Engineer: The target is an acyl carrier protein from Sphingomonadales: MSSDPQTGSVVETSATDTDATLRAILRDVLALDAAKVASFDADTGLFGYLPELDSMAVAGLLTEMEDRLDIIIDDDEVDGEMLETYGALLAFSEAKRGQ

The starting binder is a nanobody, numbered sequentially along its chain: DVQLVESGGGLVQAGGSLRVSCAASGRYFSALDMGWFRQAPGKEREFVAAIMGKTGGTYYADSVKGRFTISRDSAKNTVYLQMNSLKPEDTAVYYCAATFFPPPPYITIPGLWSYWGQGTQVTVSS

Structure prediction before any mutation:
Amino acid sequence: MSSDPQTGSVVETSATDTDATLRAILRDVLALDAAKVASFDADTGLFGYLPELDSMAVAGLLTEMEDRLDIIIDDDEVDGEMLETYGALLAFSEAKRGQ
Amino acid sequence: DVQLVESGGGLVQAGGSLRVSCAASGRYFSALDMGWFRQAPGKEREFVAAIMGKTGGTYYADSVKGRFTISRDSAKNTVYLQMNSLKPEDTAVYYCAATFFPPPPYITIPGLWSYWGQGTQVTVSS
Repeated sequence: MSSDPQTGSVVETSATDTDATLRAILRDVLALDAAKVASFDADTGLFGYLPELDSMAVAGLLTEMEDRLDIIIDDDEVDGEMLETYGALLAFSEAKRGQ
Repeated sequence: DVQLVESGGGLVQAGGSLRVSCAASGRYFSALDMGWFRQAPGKEREFVAAIMGKTGGTYYADSVKGRFTISRDSAKNTVYLQMNSLKPEDTAVYYCAATFFPPPPYITIPGLWSYWGQGTQVTVSS
């Protein structure tokens, strides 16, 4: 009874579970427009570039990442480099989930 | 999220010493930069001292350098300001402040600090 909707083109979103979840976290925590978050690439600046990600948002963002990605972020892992670009934050998140 | 509670203020004679404390609660304390600002009646809030969360580096306003020492006890999530050789012009409400990743050299700007305590009064009598 389930049907296979594939029709001869292999077109799937290349977003990983982590990538899609992280974009949703950023949208929700920072109250960003969905189209804006969808446009982020690896070089997109975050902390210091994106005005919505200020110092007050940092702890909330990290807490939501722990909850929604099911990871543990230790205090000594938190620095400006992990928050500098979307690519850096995604790489950090993928590394933590691979543990 | 982050909450700051100061203690240790009071009345002290000129030339005396006092230590104020700031206990922080919340997550990721080791990544917080913490500092002290003060405000005398009728004056702007001014920077006193800061200690960087990651590096442990310390910074002081010129008016307090050599007399005040900021330190951190990470086990207690607490920052201290030891104030020696106190002068009447040190009389102020002392505020603890904290923030994540302030861009240098902006640590002296109050508006770039995200979390603030209620303040503790320090009064230096002549």

How does it sit?

Analyst: In CDR1, binder R27 forms a salt bridge with target E66, while Y28 lies against A59, L62, I73, D75 and V78 and hydrogen-bonds to E66. Binder F29 and S30 make backbone hydrogen bonds with target D75, and A31 touches V78. In CDR2, K54 bonds to the backbone of target D76. In CDR3, T99, F100 and S114 bond to target S55, F100 also covers V58 and A59, and F101 nestles among F47, V58, V78, D79 and L83. All structures and binding effects here are computed, not measured, and may be mistaken.

Engineer: What does the binder mutation S30G do to the interaction?

Analyst: It is predicted to tighten it, so this becomes the parent sequence. Glycine keeps the backbone hydrogen bond with target D75, although packing against D75 and the bond from binder F29 are lost. Fewer contacts don't explain a gain; perhaps glycine's flexibility eases the loop's fit.

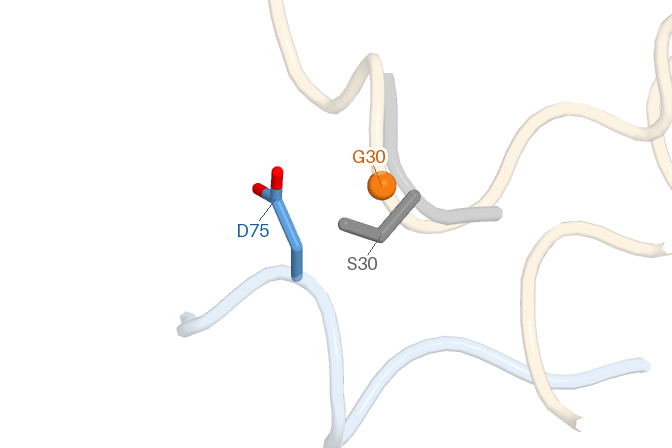
S30G beside target D75, with the old side chain gray, the new one orange and target residues blue. The close-ups each come from a single predicted structure, whose polar contacts are dashed; the text follows the consensus of the predictions, so the two can differ.

Engineer: Is binding lower or higher after Y28E/S114G?

Analyst: Much lower in the prediction, with no reliable placement on the target. Glutamate replaces a ring resting on target A59, L62 and I73 with a negative charge near E66, a likely mismatch. Glycine also removes the hydroxyl bonded to target S55, so the blame cannot be divided.

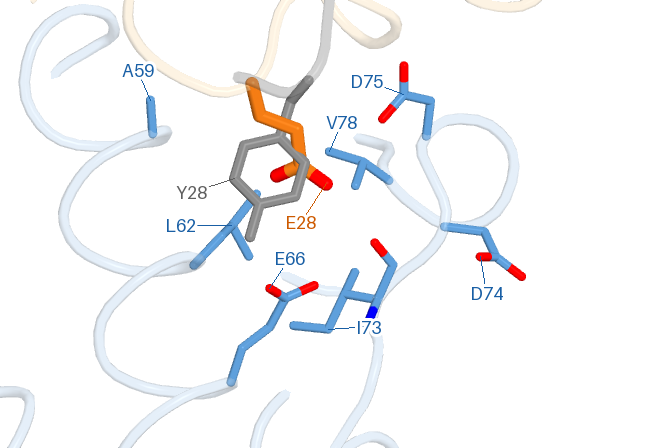
Y28E laid onto the earlier design's pose, near target A59, L62, E66 and I73.

Engineer: With Y28D/F101R, would the complex be more or less stable?

Analyst: Far less stable, by prediction, and its arrangement becomes uncertain. Two binder rings give way to charges on largely hydrophobic patches: position 28 by target L62 and I73, and 101 by F47, V58 and L83. Either could be responsible.

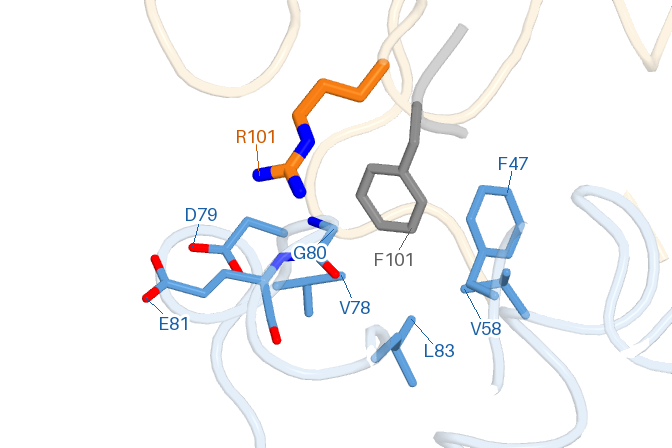
F101R laid onto the earlier design's pose, among target F47, V58, V78, D79 and L83.

Engineer: Does R27P/A31V make the binder less sticky toward the target?

Analyst: Yes, it is expected to be much less sticky, with no dependable pose. Proline cannot make the salt bridge to target E66 and constrains the backbone, while valine may crowd target V78 where alanine fits.

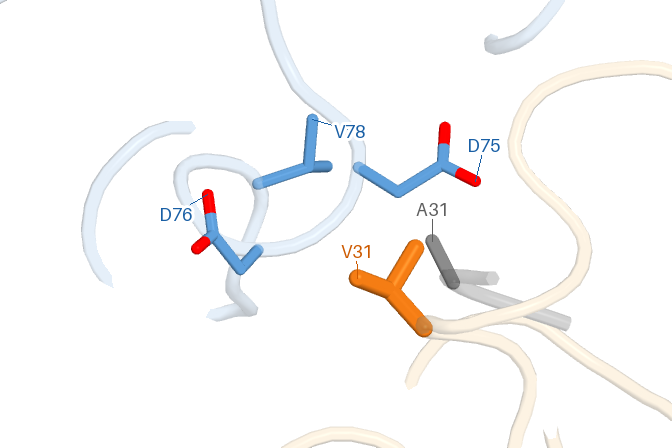
A31V near target D75, D76 and V78.

Engineer: Is complex formation favored or disfavored by R27F/G30A?

Analyst: Strongly disfavored in the model, which settles on no clear complex. Phenylalanine gives up the charge pairing with target E66, and alanine may restrict the backbone beside D75, though neither effect is isolated.

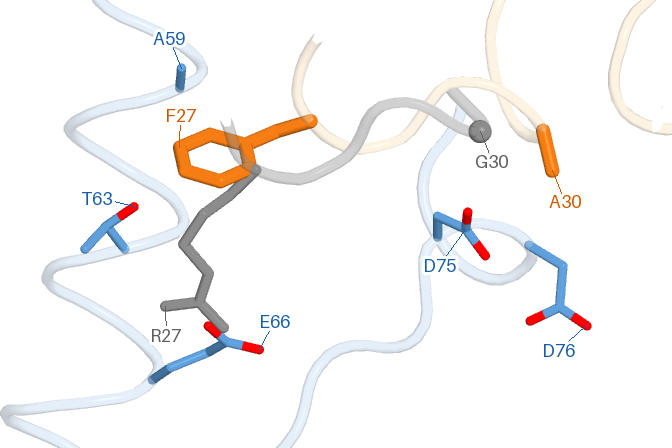
R27F/G30A near target T63, E66 and D75.

Engineer: Is F100Y an upgrade over the parent sequence?

Analyst: No, it's a predicted downgrade. Tyrosine keeps the backbone bond with target S55 and the packing on S55 and V58, but loses A59. The added hydroxyl may shift the ring, and binder F29 regaining its bond with target D75 apparently doesn't compensate.

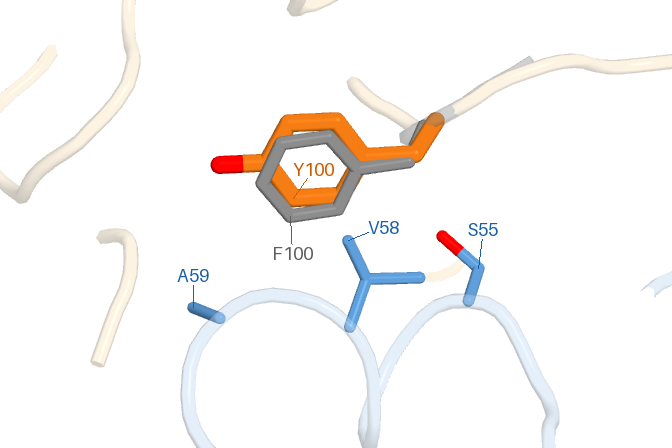
F100Y against target S55, V58 and A59.

Engineer: What does Y28F/S114A do to the interaction?

Analyst: It tightens the modelled interaction, and both mutations carry forward. F28 loses tyrosine's hydrogen bonds to target E66 and the L62 backbone, but keeps A59, L62 and I73 and adds V78. A114 trades a hydrogen bond with target S55 for packing against S55 and M56. Together they suggest nonpolar fit can outweigh these hydroxyl bonds.

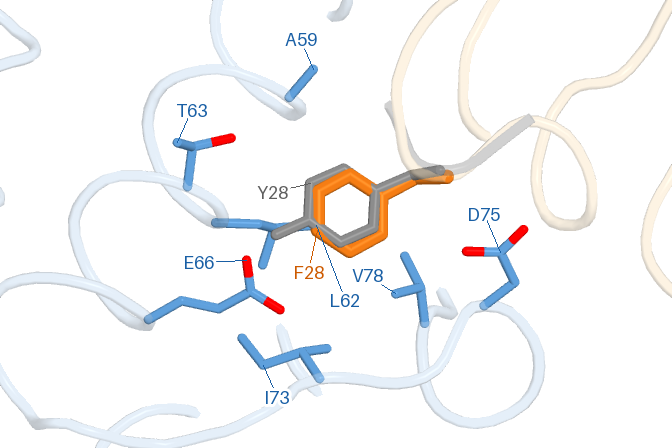
Y28F among target A59, L62, E66, I73 and V78.

Engineer: Is binding lower or higher after R27K/Y115N?

Analyst: Predicted binding is lower. Lysine preserves the salt bridge with target E66, and binder K54 gains a bond to the V78 backbone. But Y115, in CDR3, leans on target M56 and bonds to its backbone in the parent sequence, whereas asparagine makes no lasting contact. That is the likelier cost, though lysine may contribute.

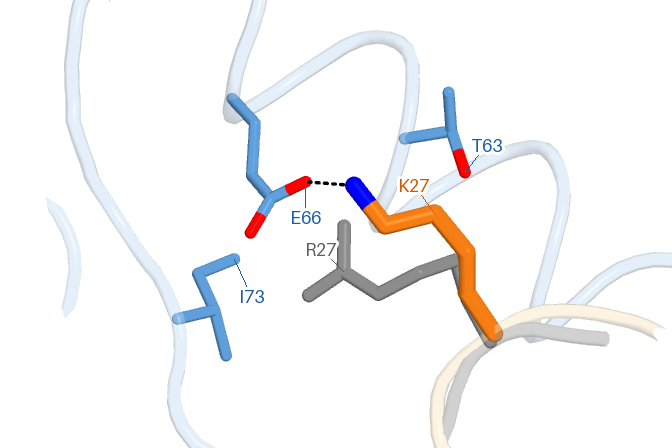
R27K near target T63, E66 and I73.

Engineer: Would G53S/A114D make the complex more or less stable?

Analyst: Less stable, as computed. Position 53, in CDR2, has no persistent target contact either way. D114 keeps the packing on target S55 and M56 and adds a hydrogen bond to S55, while binder F28 gains contact with E66. The contacts don't explain the decline; partly burying a charge or constraining CDR2 might.

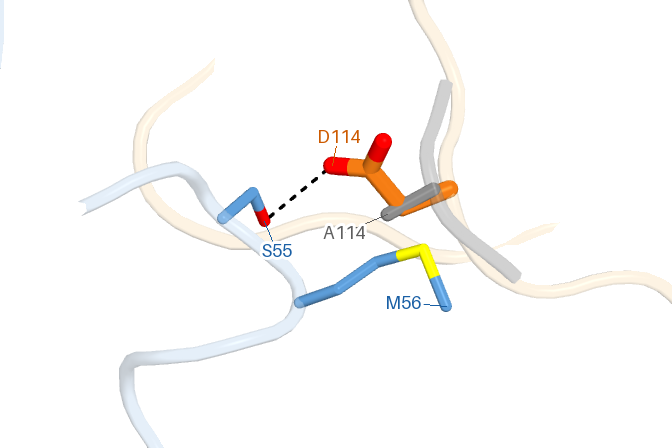
A114D beside target S55 and M56.

Engineer: Does G30K/F101N make the binder less sticky?

Analyst: Yes, far less sticky in the prediction, without a trustworthy pose. Asparagine is small and polar for the hydrophobic patch F101 covers. Lysine might seem suited to target D75, but position 30 bonds through its backbone, and its own effect is hidden here.

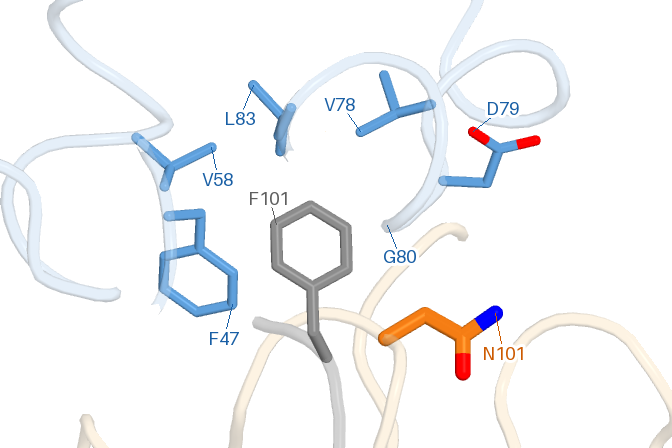
F101N among target F47, V58, V78 and L83.

Engineer: Is complex formation favored by F101L?

Analyst: It is predicted to be strongly disfavored. Phenylalanine contacts target F47, V58, V78, D79, G80 and L83, whereas leucine only grazes V78 and L83. This single mutation suggests hydrophobicity is not enough: the site seems to need the ring's reach and flat shape.

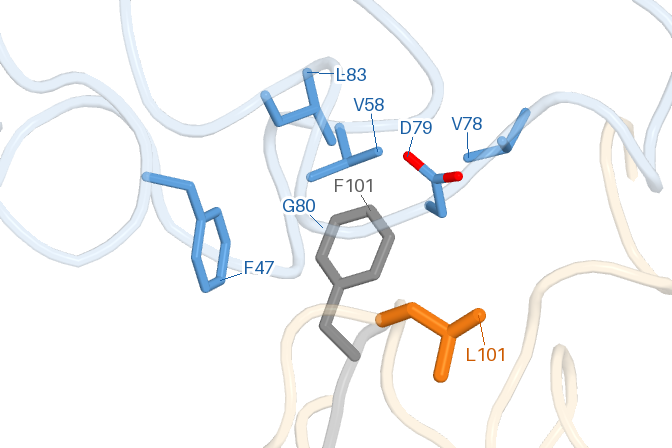
F101L among target F47, V58, V78, D79, G80 and L83.

Engineer: Is R27Q/G30S an upgrade?

Analyst: No, it's a large predicted downgrade, with no convincing placement. Glutamine is long and polar but cannot form a salt bridge with target E66, and serine reverses the earlier gain beside D75. The starting design docks with S30, so I suspect the lost charge matters more.

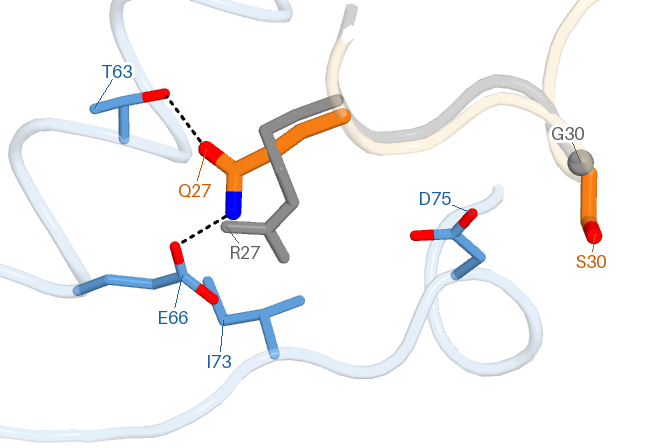
R27Q/G30S near target E66 and D75.

Engineer: What does R27F/F100Y do to the interaction?

Analyst: It is expected to loosen it greatly, leaving the pose unresolved. F100Y alone is unfavorable but still sits on target S55 and V58, so losing the arginine's bridge to E66 plausibly adds to the damage.

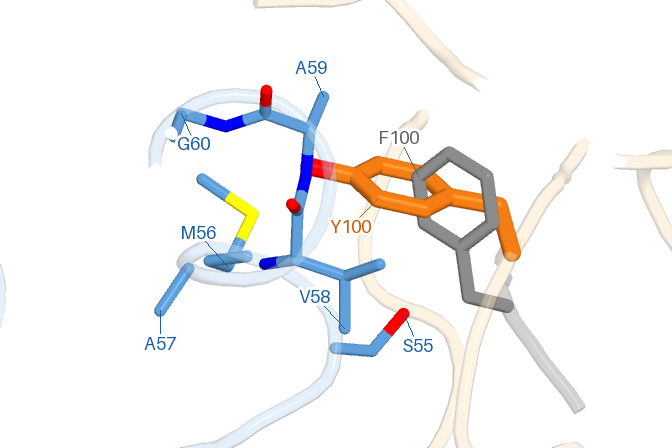
F100Y laid onto the earlier design's pose, near target S55, V58 and A59.

Engineer: Is binding lower or higher after F101T?

Analyst: Much lower, the model predicts, with no reliable complex. Short, partly polar threonine probably cannot span the patch between target F47, V78 and L83, which fits the leucine round.

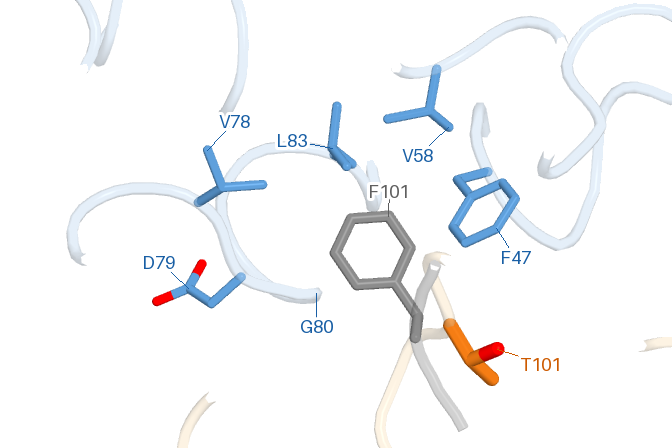
F101T among target F47, V58, V78 and L83.

Engineer: Would F100L/Y115L make the complex more or less stable?

Analyst: Far less stable in the calculation, with no well-defined pose. One ring leaves target S55, V58 and A59, and the other leaves M56. Leucines stay hydrophobic but lack the broad faces and tyrosine's hydroxyl; either substitution could dominate.

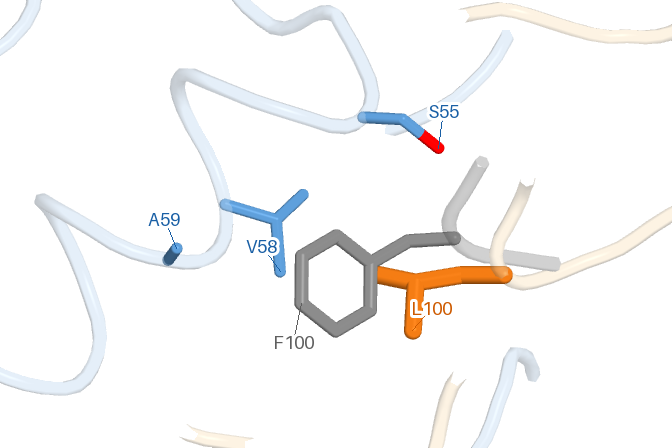
F100L beside target S55, V58 and A59.

Engineer: Does K54Y/A114F make the binder less sticky?

Analyst: Yes, predicted stickiness drops sharply, and the placement is uncertain. In the parent sequence, K54 bonds to the backbone of target D76 and forms a salt bridge with D79. Tyrosine lacks that charge, and phenylalanine at 114 may be too bulky beside target S55 and M56.

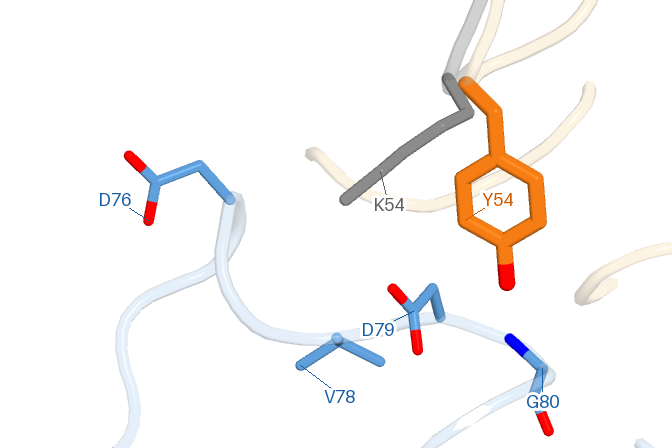
K54Y laid onto the earlier design's pose, near target D76, V78 and D79.

Engineer: Is complex formation favored by T99V/I109D?

Analyst: Favored, according to the prediction, and both join the parent sequence. Valine resembles threonine in shape but loses its hydrogen bond, only brushing target S55. Position 109, in CDR3, has no steady target contact before or after. Binder K54 gains a bond to the backbone of target V78, hinting at a shifted fit, but the contacts don't clearly explain the gain.

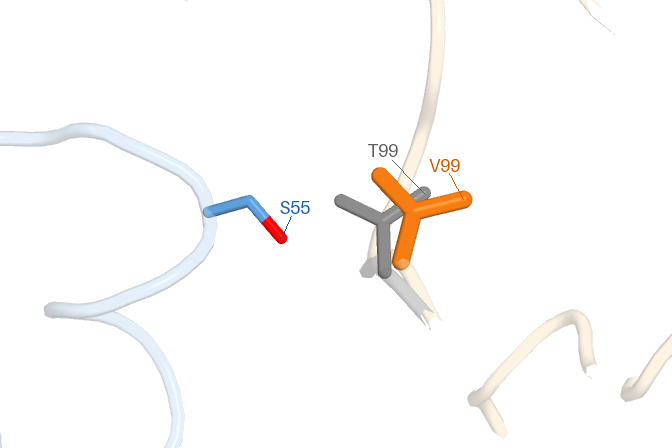
T99V beside target S55.

Engineer: Is G30R/F100Q an upgrade?

Analyst: No, it's predicted to be a major downgrade, with no credible pose. Glutamine puts a flexible polar chain where a ring covers target V58 and A59. Arginine replaces the glycine beside target D75, and any charge attraction fails to rescue the pair.

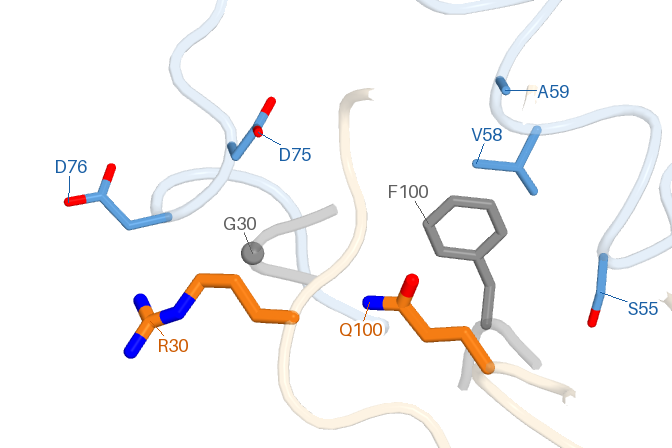
G30R/F100Q near target S55, V58, A59 and D75.

Engineer: What does P102L/L112E do to the interaction?

Analyst: It is predicted to tighten it, and both are kept. Neither CDR3 position holds a target contact before or after, and two bonds disappear: binder F29 to target D75, and binder K54 to the V78 backbone. The contacts don't account for this result; a change in loop shape or solvent exposure might.

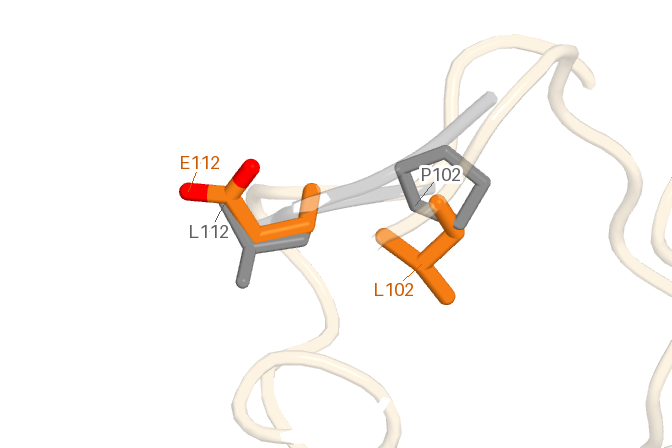
P102L/L112E, with no target residue close enough to be drawn.

Engineer: Which design comes out best overall?

Analyst: The one carrying Y28F/S30G/T99V/P102L/I109D/L112E/S114A. Its predicted binding is far better than the starting design's, with moderate confidence in the interface.

Its sequence is: DVQLVESGGGLVQAGGSLRVSCAASGRFFGALDMGWFRQAPGKEREFVAAIMGKTGGTYYADSVKGRFTISRDSAKNTVYLQMNSLKPEDTAVYYCAAVFFLPPPYITDPGEWAYWGQGTQVTVSS

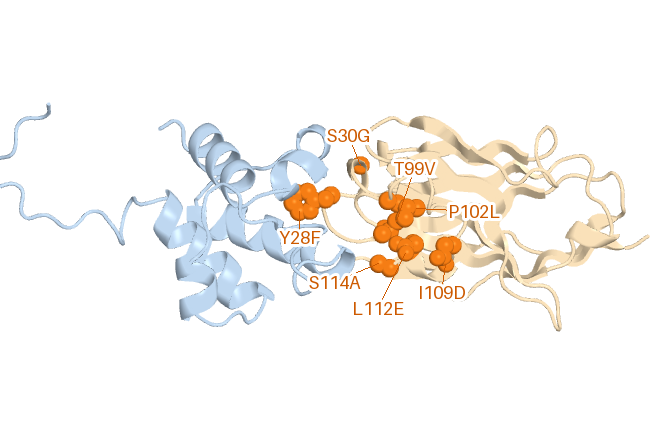
The whole final complex, with the target pale blue, the binder pale orange and side chains that differ from the start as orange spheres.

Engineer: So what does this target want from a binder?

Analyst: The predictions favor aromatic rings on its hydrophobic patches, with positive charges at the acidic edge. The clearest evidence supports phenylalanine at binder 101, against target F47, V58, V78 and L83, and at 100, over S55, V58 and A59. The best design also places F28 on target A59, L62, I73 and V78, and Y115 on M56. Binder R27 and K54 pair with target E66 and D79. Small residues seem to suit the rest: glycine at 30 beside target D75, and alanine at 31 and 114.

The predictions argue against smaller side chains at 101 and tyrosine at 100. Less certainly, because those mutations come in pairs, they discourage acids at 28, losing the charge at 27 or 54, losing the ring at 100 or 115, and bulk at 30, 31 or 114. Extra hydrogen bonds alone are a poor guide, since every improvement here gives up at least one.